# Changing a minibinder against N-alpha-acetyltransferase 50 from Agaricomycetes

Target: MATPSKTPRISFASLTPNNLGTVRKLNSVLFPIKYSEKFYDGVLLPEVEDFCKLVYYNDVPVGTICCRLETKDDETKLYLMTMGILAPYRSRNLGSKSLELILASAAAHTKPKISKIYLHVQISNHDAKKFYERHGFMEVGVHENYYKKITPHDAWILEKTFE

Starting binder: DVYRFLSPEAREQLRNHPDGPEILSLIREHKKNRKKYRFPPGPDEDADEEIISDDERIREFIKFVFDLAGLDSSTVQ

Backbone model:
């Protein structure tokens, strides 16, 4: 009898109304902030399907990444709203593979072309800042009092330009 | 310790489940490693007024794995 494969399988699923409950549960574990219905309405928009994913490890949903598109003055930017991996599943490259998927999708996107991706990192979170910097993001500023109810209140603004 | 989040009923369910030791191990690993973050909290502008405490997030993880295993997550405390 052949033994089962031991290679872990990492996969991603687009968000749908049917799996949104899983996204809500993961977010409630991962983040100290409860997100509004507006947030969840936004992640189901067809225009962001390639940028909002559930992350699976051997068929278990273990993470999320959620983005929105912002267009101003004929420039379209991708805003990374939330990204997280459940603690028992960290250090298995799931965060990097998820971010690489989003970056590749954004770089290839043409209607409209996406010029940049950006995000906020809470000032004290040096591990997150280093993680994004390793993927080509750069600090471009600080948003004072970005977080109203959690401390520290300030956030770094990290940005990656495509092309 | 993780047992403070498990009612007597929750503990009995784990004892009777064939994957109970694995489920308990996941709960312990989550609690141990939960503060090793590389991922920021998301935008505050889309948040409700409510903050989710560290203990509540541990309970939500336990409820999540109970639901996946077919256990009664209402027994988490």
């Amino acid at each position: 009898m052949a033994t089962p494969s031991k290679t872990p399988r990492i996969s991603f699923a687009s968000l749908t109304p049917n799996n949104l409950g899983t996204v809500r549960k993961l977010n409630s574990v991962l983040f100290p902030i409860k997100y509004s219905e507006k947030f969840y309405d936004g992640v189901l928009l067809p225009e962001v399907e390639d940028f909002c994913k559930l992350v699976y490890y051997n068929d278990v949903p273990v993470g999320t990444i959620c983005c929105r598109l912002e267009t101003k003055d004929d420039e379209t930017k991708l805003y990374l709203m939330t990204m997280g991996i459940l603690a028992p599943y960290r250090s298995r490259n799931l965060g990097s593979k998820s971010l690489e998927l989003i970056l590749a999708s954004a770089a290839a996107h043409t209607k409209p072309k996406i010029s940049k991706i950006y995000l906020h990192v809470q000032i004290s979170n040096h591990d997150a800042k280093k993680f994004y910097e390793r993927h080509g993001f750069m600090e471009v500023g600080v948003h004072e009092n970005y977080y109203k109810k959690i401390t520290p209140h300030d956030a770094w603004i990290l940005e990656k330009t495509f092309e | 310790d993780v047992y403070r989040f498990l009612s007597p009923e929750a503990r009995e369910q784990l004892r009777n489940h064939p994957d109970g030791p694995e489920i308990l191990s996941l709960i312990r690993e989550h609690k141990k490693n939960r503060k090793k973050y590389r991922f920021p909290p998301g935008p505050d502008e889309d948040a409700d007024e409510e903050i989710i405490s560290d203990d509540e997030r541990i309970r939500e993880f336990i409820k999540f794995v109970f639901d996946l295993a077919g256990l009664d997550s209402s027994t988490v405390q």

All structures and binding outcomes here come from computer modelling, not from measurement.

## E29L and I52Y

This candidate is inferior to the starting design by the score. L29, in binder helix 2, rests on target P88 just as the glutamate does. In the binder's long loop, Y52 keeps isoleucine's contacts, including a backbone hydrogen bond with target P32. Binder P40 loses contact with target V121 and Y132, but nothing clearly explains the decline.

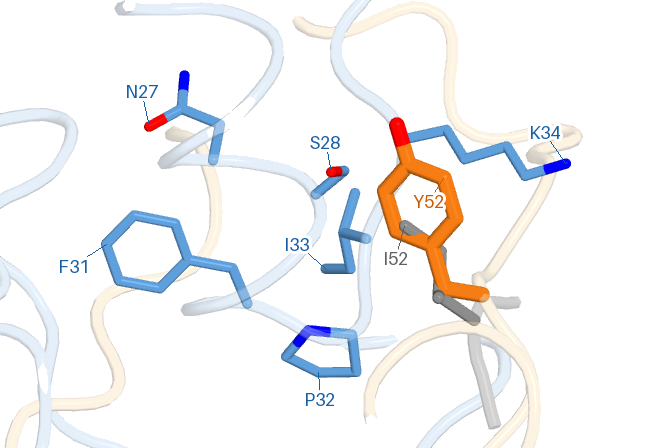
I52Y beside target S28, P32, I33 and K34, with the old side chain gray, the new one orange and the target's residues blue. Dashes in these pictures mark polar contacts in a single prediction; the text counts only contacts that most of the models share.

## D48Y

Predicted binding is about the same. This loop position trades a backbone hydrogen bond with target K34 for packing against I33 and K149 and a hydrogen bond to the K148 backbone. Gains and losses may cancel, and the starting design remains the current lead.

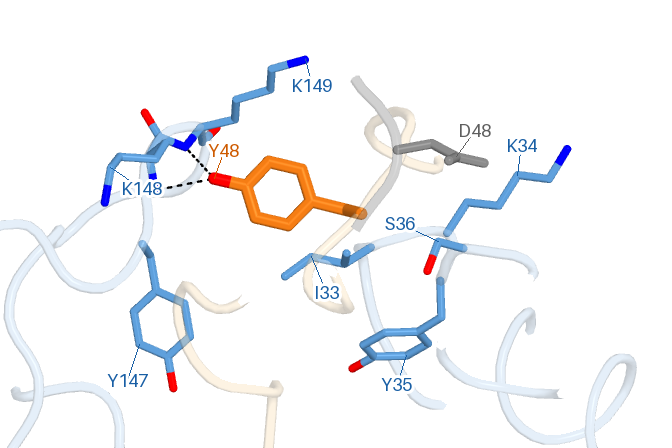
D48Y near target I33, K34, K148 and K149.

## A47I

The candidate is predicted to bind more weakly. Alanine only grazes target I33 through S36, while isoleucine packs against I33. However, binder P41 loses target P32 and I150, and P40 loses Y132. The branched side chain may gain its contact by displacing the rest of the loop.

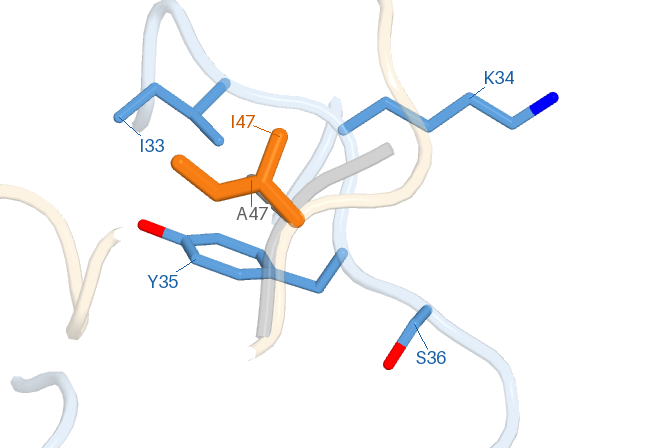
A47I alongside target I33 through S36.

## F64N

This change is predicted to be severely damaging. From binder helix 3, phenylalanine covers target K25, L26, P61 and L86, whereas asparagine reaches only K25. A small polar amide is probably a poor cover for this largely hydrophobic patch.

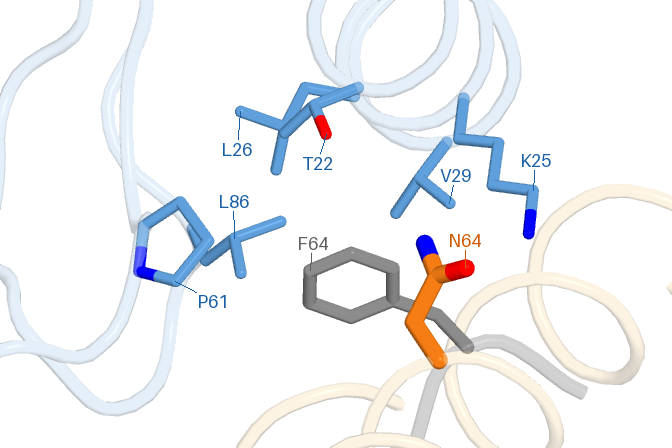
F64N among target K25, L26, P61 and L86.

## E50A and F61L

By the score, the pair is inferior. A50 removes the loop's salt bridge with target K34. In helix 3, L61 keeps target V29 but loses the ring's contacts with L86 and P88. Either loss could be responsible.

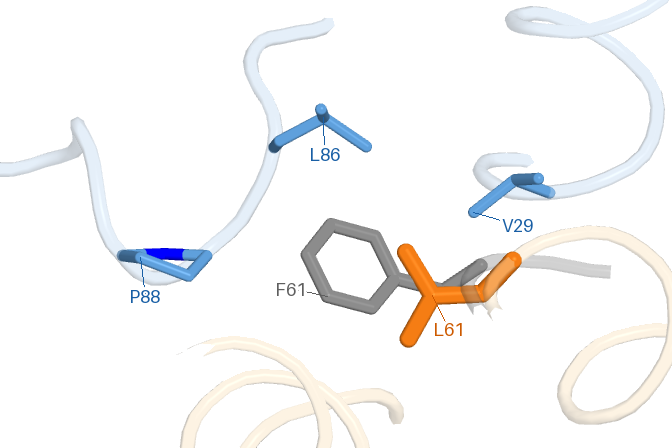
F61L facing target V29, L86 and P88.

## E49D and F64Y

This candidate is predicted to bind more tightly and becomes the current lead. In the loop, E49 hardly meets target K149, but the shorter aspartate forms a salt bridge with it. Y64 keeps an aromatic ring on target L26 and L86 and adds a hydrogen bond to the P61 backbone. Both new polar contacts plausibly help, though their shares are unknown.

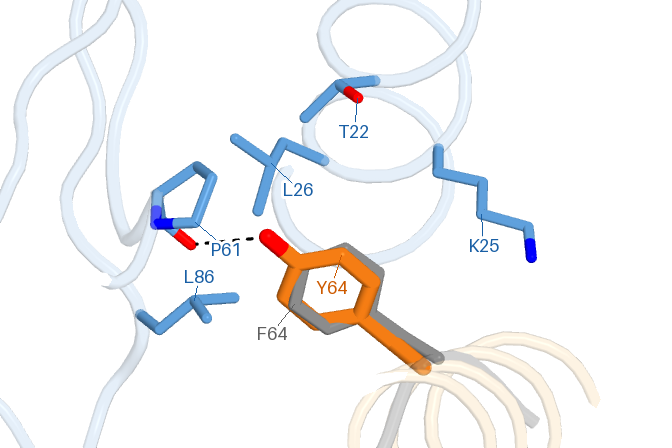
F64Y with target K25, L26, P61 and L86.

## E60H

The change is predicted to be advantageous and joins the current lead. Glutamate in helix 3 makes only glancing contact with target S28 and V29. Histidine packs on both and hydrogen-bonds to the side chain and backbone of S28. Binder R57 also gains hydrogen bonds to the backbone of target V29 and L30. A polar ring seems well suited to a spot offering both a hydroxyl and a nonpolar surface.

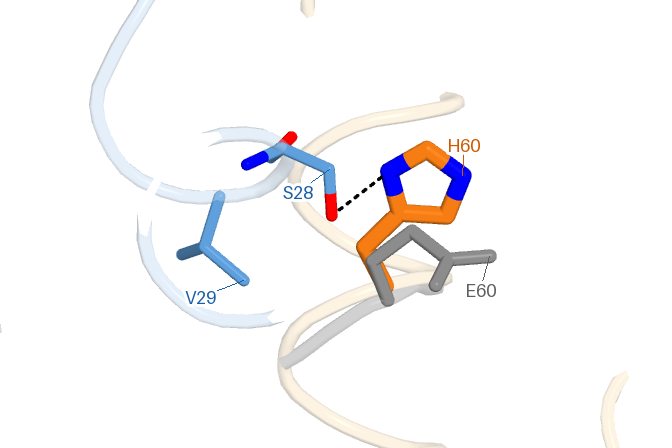
E60H against target S28 and V29.

## G42F and D67E

Together these are superior by the score, and both carry into the current lead. F42 retains glycine's backbone hydrogen bond to target Y35 and adds packing against target Y35, F39, R68, Y79 and M81. In helix 3, E67 keeps the aspartate's salt bridge to target K25. Filling an aromatic-rich pocket from the loop is the likelier source of the gain, though the changes arrive together.

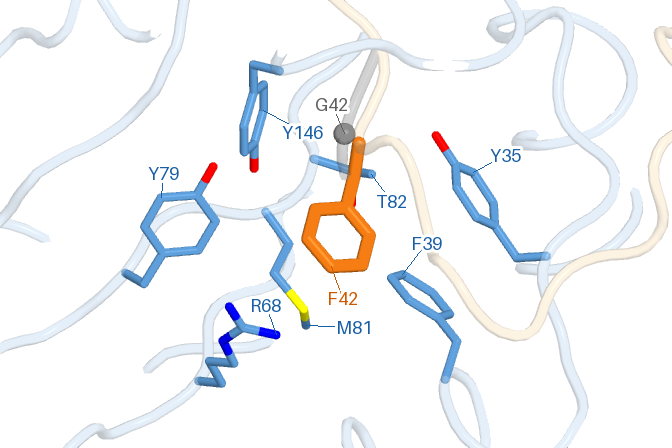
G42F among target Y35, F39, R68, Y79 and M81.

## D44K and L68A

Weaker binding is predicted for this pair. In the current lead, loop residue D44 lies against target Y35 and hydrogen-bonds to the side chain and backbone of S36. Lysine loses all this and only brushes target Y146. Binder position 68, in helix 3, gives up just a marginal contact with target V60, so suspicion falls mainly on D44K.

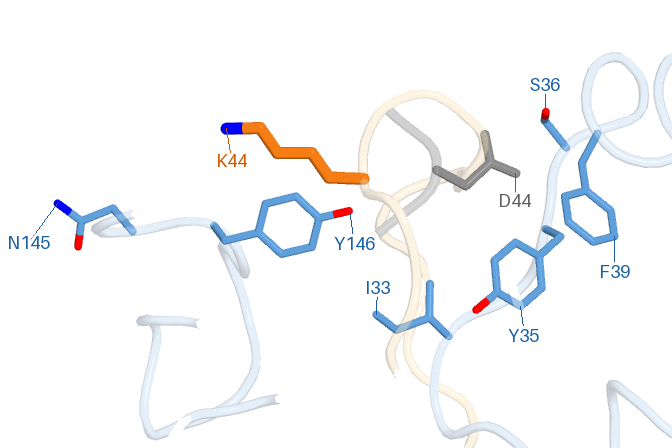
D44K near target Y35, S36 and Y146.

## F42L

Leucine here is inferior by the score. The ring's pocket contacts disappear, and the backbone hydrogen bond moves from target Y35 to Y146. Neighbouring binder P41 also loses target F31 and P32. This single change supports a role for F42 itself, and suggests that its size and flat shape matter beyond simple hydrophobicity.

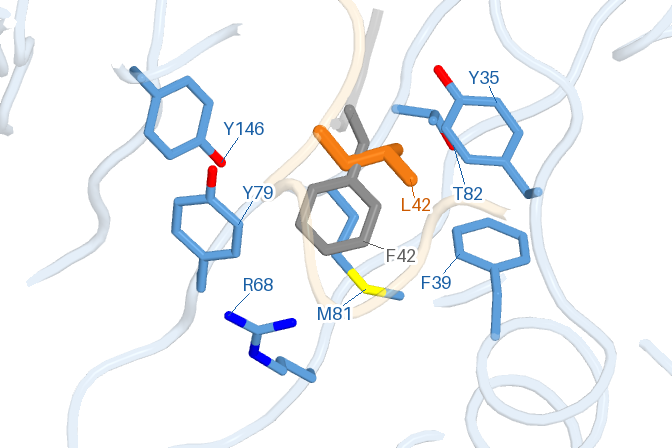
F42L with target Y35, F39, R68, Y79, M81 and Y146.

## D48Y and H60L

This candidate is predicted to bind far more weakly. Y48 packs on target I33, where the loop's aspartate has only faint contacts with K34 and K149. L60 still touches target S28 but loses both hydrogen bonds and the V29 contact. Since D48Y alone is neutral in the starting design, losing histidine is the likelier cause, although the background now differs.

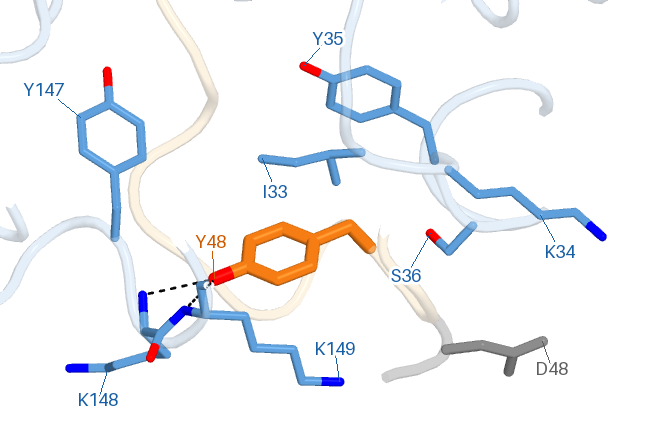
D48Y near target I33, K34 and K149, with the old binder laid onto the new pose.

## R38E and R57E

The two charge reversals are predicted to be tolerated, without displacing the current lead. Loop position 38 bonds to target N125 through its backbone, which glutamate does equally well. In helix 3, E57 keeps target V29 but loses arginine's backbone-directed hydrogen bonds and its packing on F31 and P32. The contacts don't explain why this costs so little, though binder F39 shifts to new partners and may compensate.

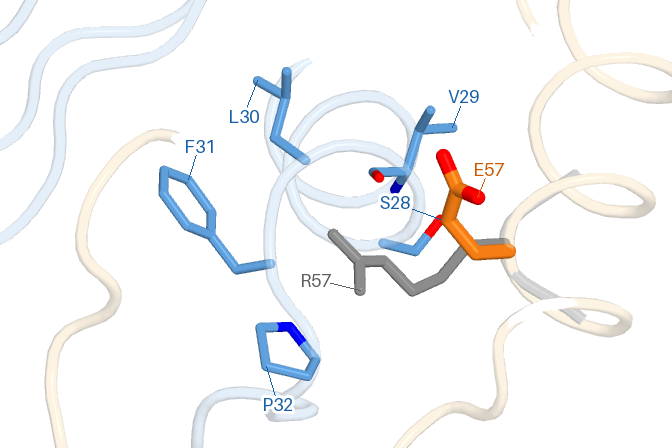
R57E beside target V29, L30, F31 and P32.

## D44F

The model predicts that this change is damaging. Phenylalanine finds new packing on target I33, Y147, K148 and K149, but abandons Y35 and the hydrogen bonds to S36. As with lysine, the loop shifts and binder P41 loses target F31. The extra hydrophobic contact apparently cannot replace a polar anchor.

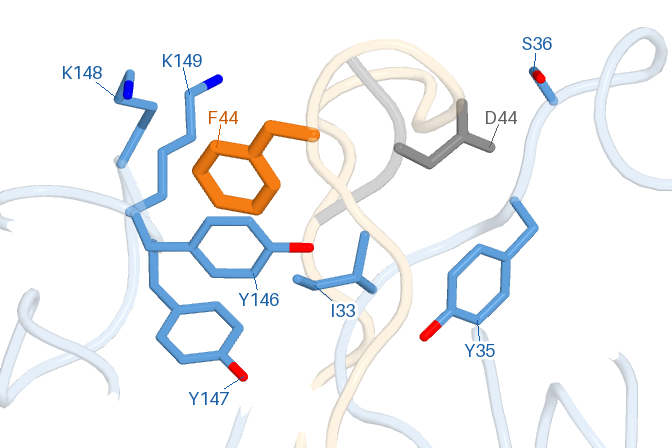
D44F with target Y35, S36, I33 and Y147 through K149.

## Y37M and F61L

This pair comes out inferior by the score. Loop position 37 moves from target D127 to F131. L61 holds target V29 and L86 but loses P88. Both candidates carrying F61L decline and lose that contact, which hints that the ring's reach matters, but neither isolates it.

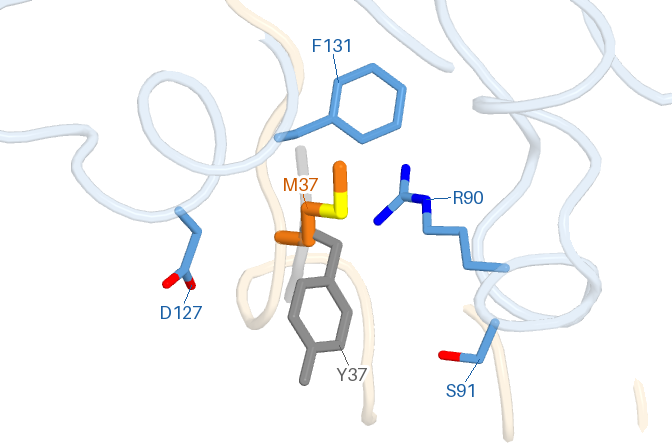
Y37M near target D127 and F131.

## E67Q

Predicted binding is essentially unchanged, and the current lead keeps E67. The salt bridge from helix 3 to target K25 becomes a hydrogen bond, so a neutral polar partner seems sufficient for this lysine.

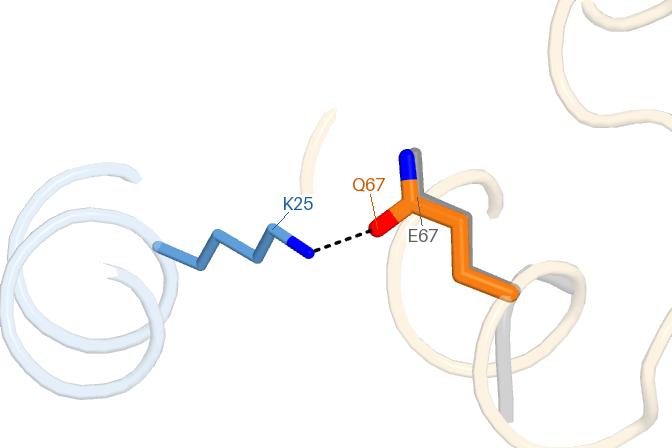
E67Q facing target K25.

## P21A

Alanine is predicted to be tolerated, with no gain to carry forward. Neither side chain at this helix 2 position makes a lasting target contact, which fits the neutral result.

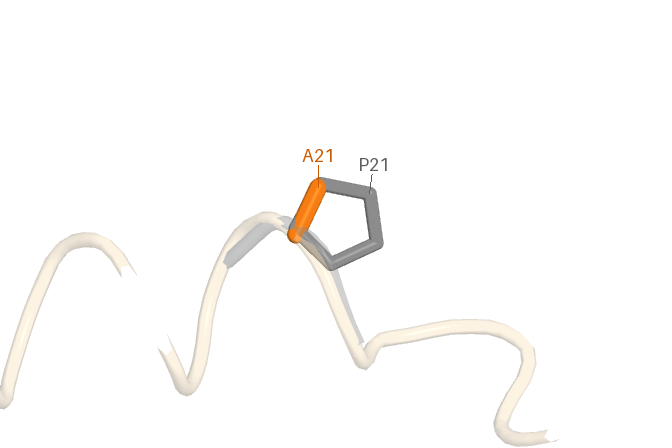
P21A, with no target residue close enough to be drawn.

## P40I and Y64W

The candidate is predicted to bind more weakly. In the loop, I40 swaps proline's contact with target V121 for L119, Y132 and a backbone hydrogen bond with M83, while binder F39 loses target M83 and F131. W64 touches target V60 and L86 but gives up K25, L26 and the hydrogen bond to P61. Isoleucine may crowd its neighbour, or tryptophan may be too large for its patch.

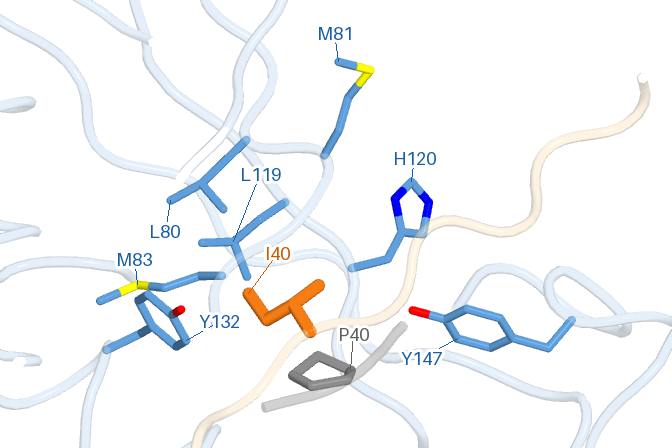
P40I among target M83, L119 and Y132.

## D44P

Proline is inferior by the score. It contacts target Y146 but loses Y35 and both hydrogen bonds to S36, and binder P41 again slips off target F31 and P32. Lysine, phenylalanine and proline all lose the S36 bonds, which suggests that aspartate helps hold this loop in place.

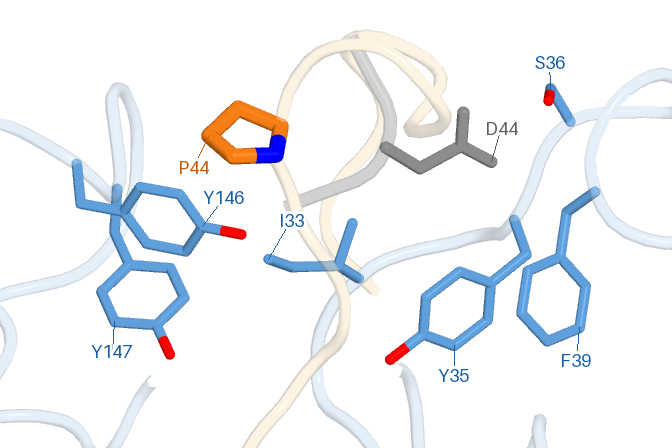
D44P near target Y35, S36 and Y146.

## The final design

The best design combines G42F, E49D, E60H, F64Y and D67E. It is far superior to the start by the score, and its interface is predicted with confidence.

Final binder: DVYRFLSPEAREQLRNHPDGPEILSLIREHKKNRKKYRFPPFPDEDADDEIISDDERIRHFIKYVFELAGLDSSTVQ

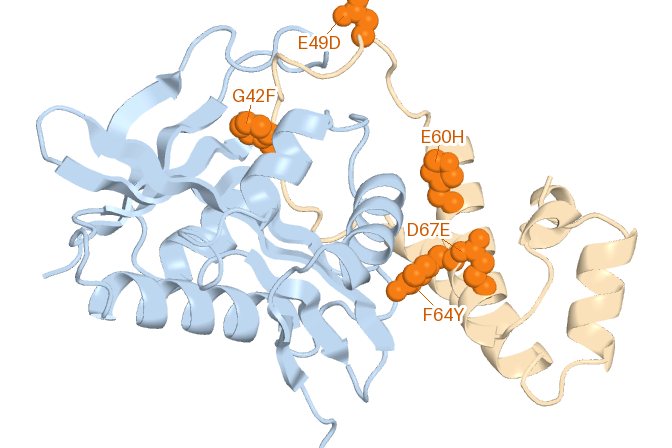
The whole final complex, with the target pale blue, the binder pale orange and the side chains that differ from the start as orange spheres.

## What this target wants from a binder

The predictions favor a well-anchored loop and an aromatic face on helix 3. In the loop, that means phenylalanine at binder position 42 for the pocket around target Y35, Y79 and M81, and aspartate at 44 for target S36. Binder F39, P40, P41 and I52 provide the surrounding packing, and D49 pairs with target K149, though none is tested alone.

On helix 3, the predictions favor histidine at 60, to pack and hydrogen-bond at target S28, and phenylalanine or tyrosine at 64, over target L26 and L86. Phenylalanine at 61 probably helps by spanning target V29, L86 and P88. Position 67 needs only a polar partner for target K25, and there appears to be some freedom at 21, 38 and 57.

The predictions disfavor a small polar residue at 64, leucine at 42 and probably at 60 and 61, isoleucine at 47, and giving up the S36 hydrogen bonds from 44. Added bulk in the loop is best avoided when it pulls neighbouring residues off the target.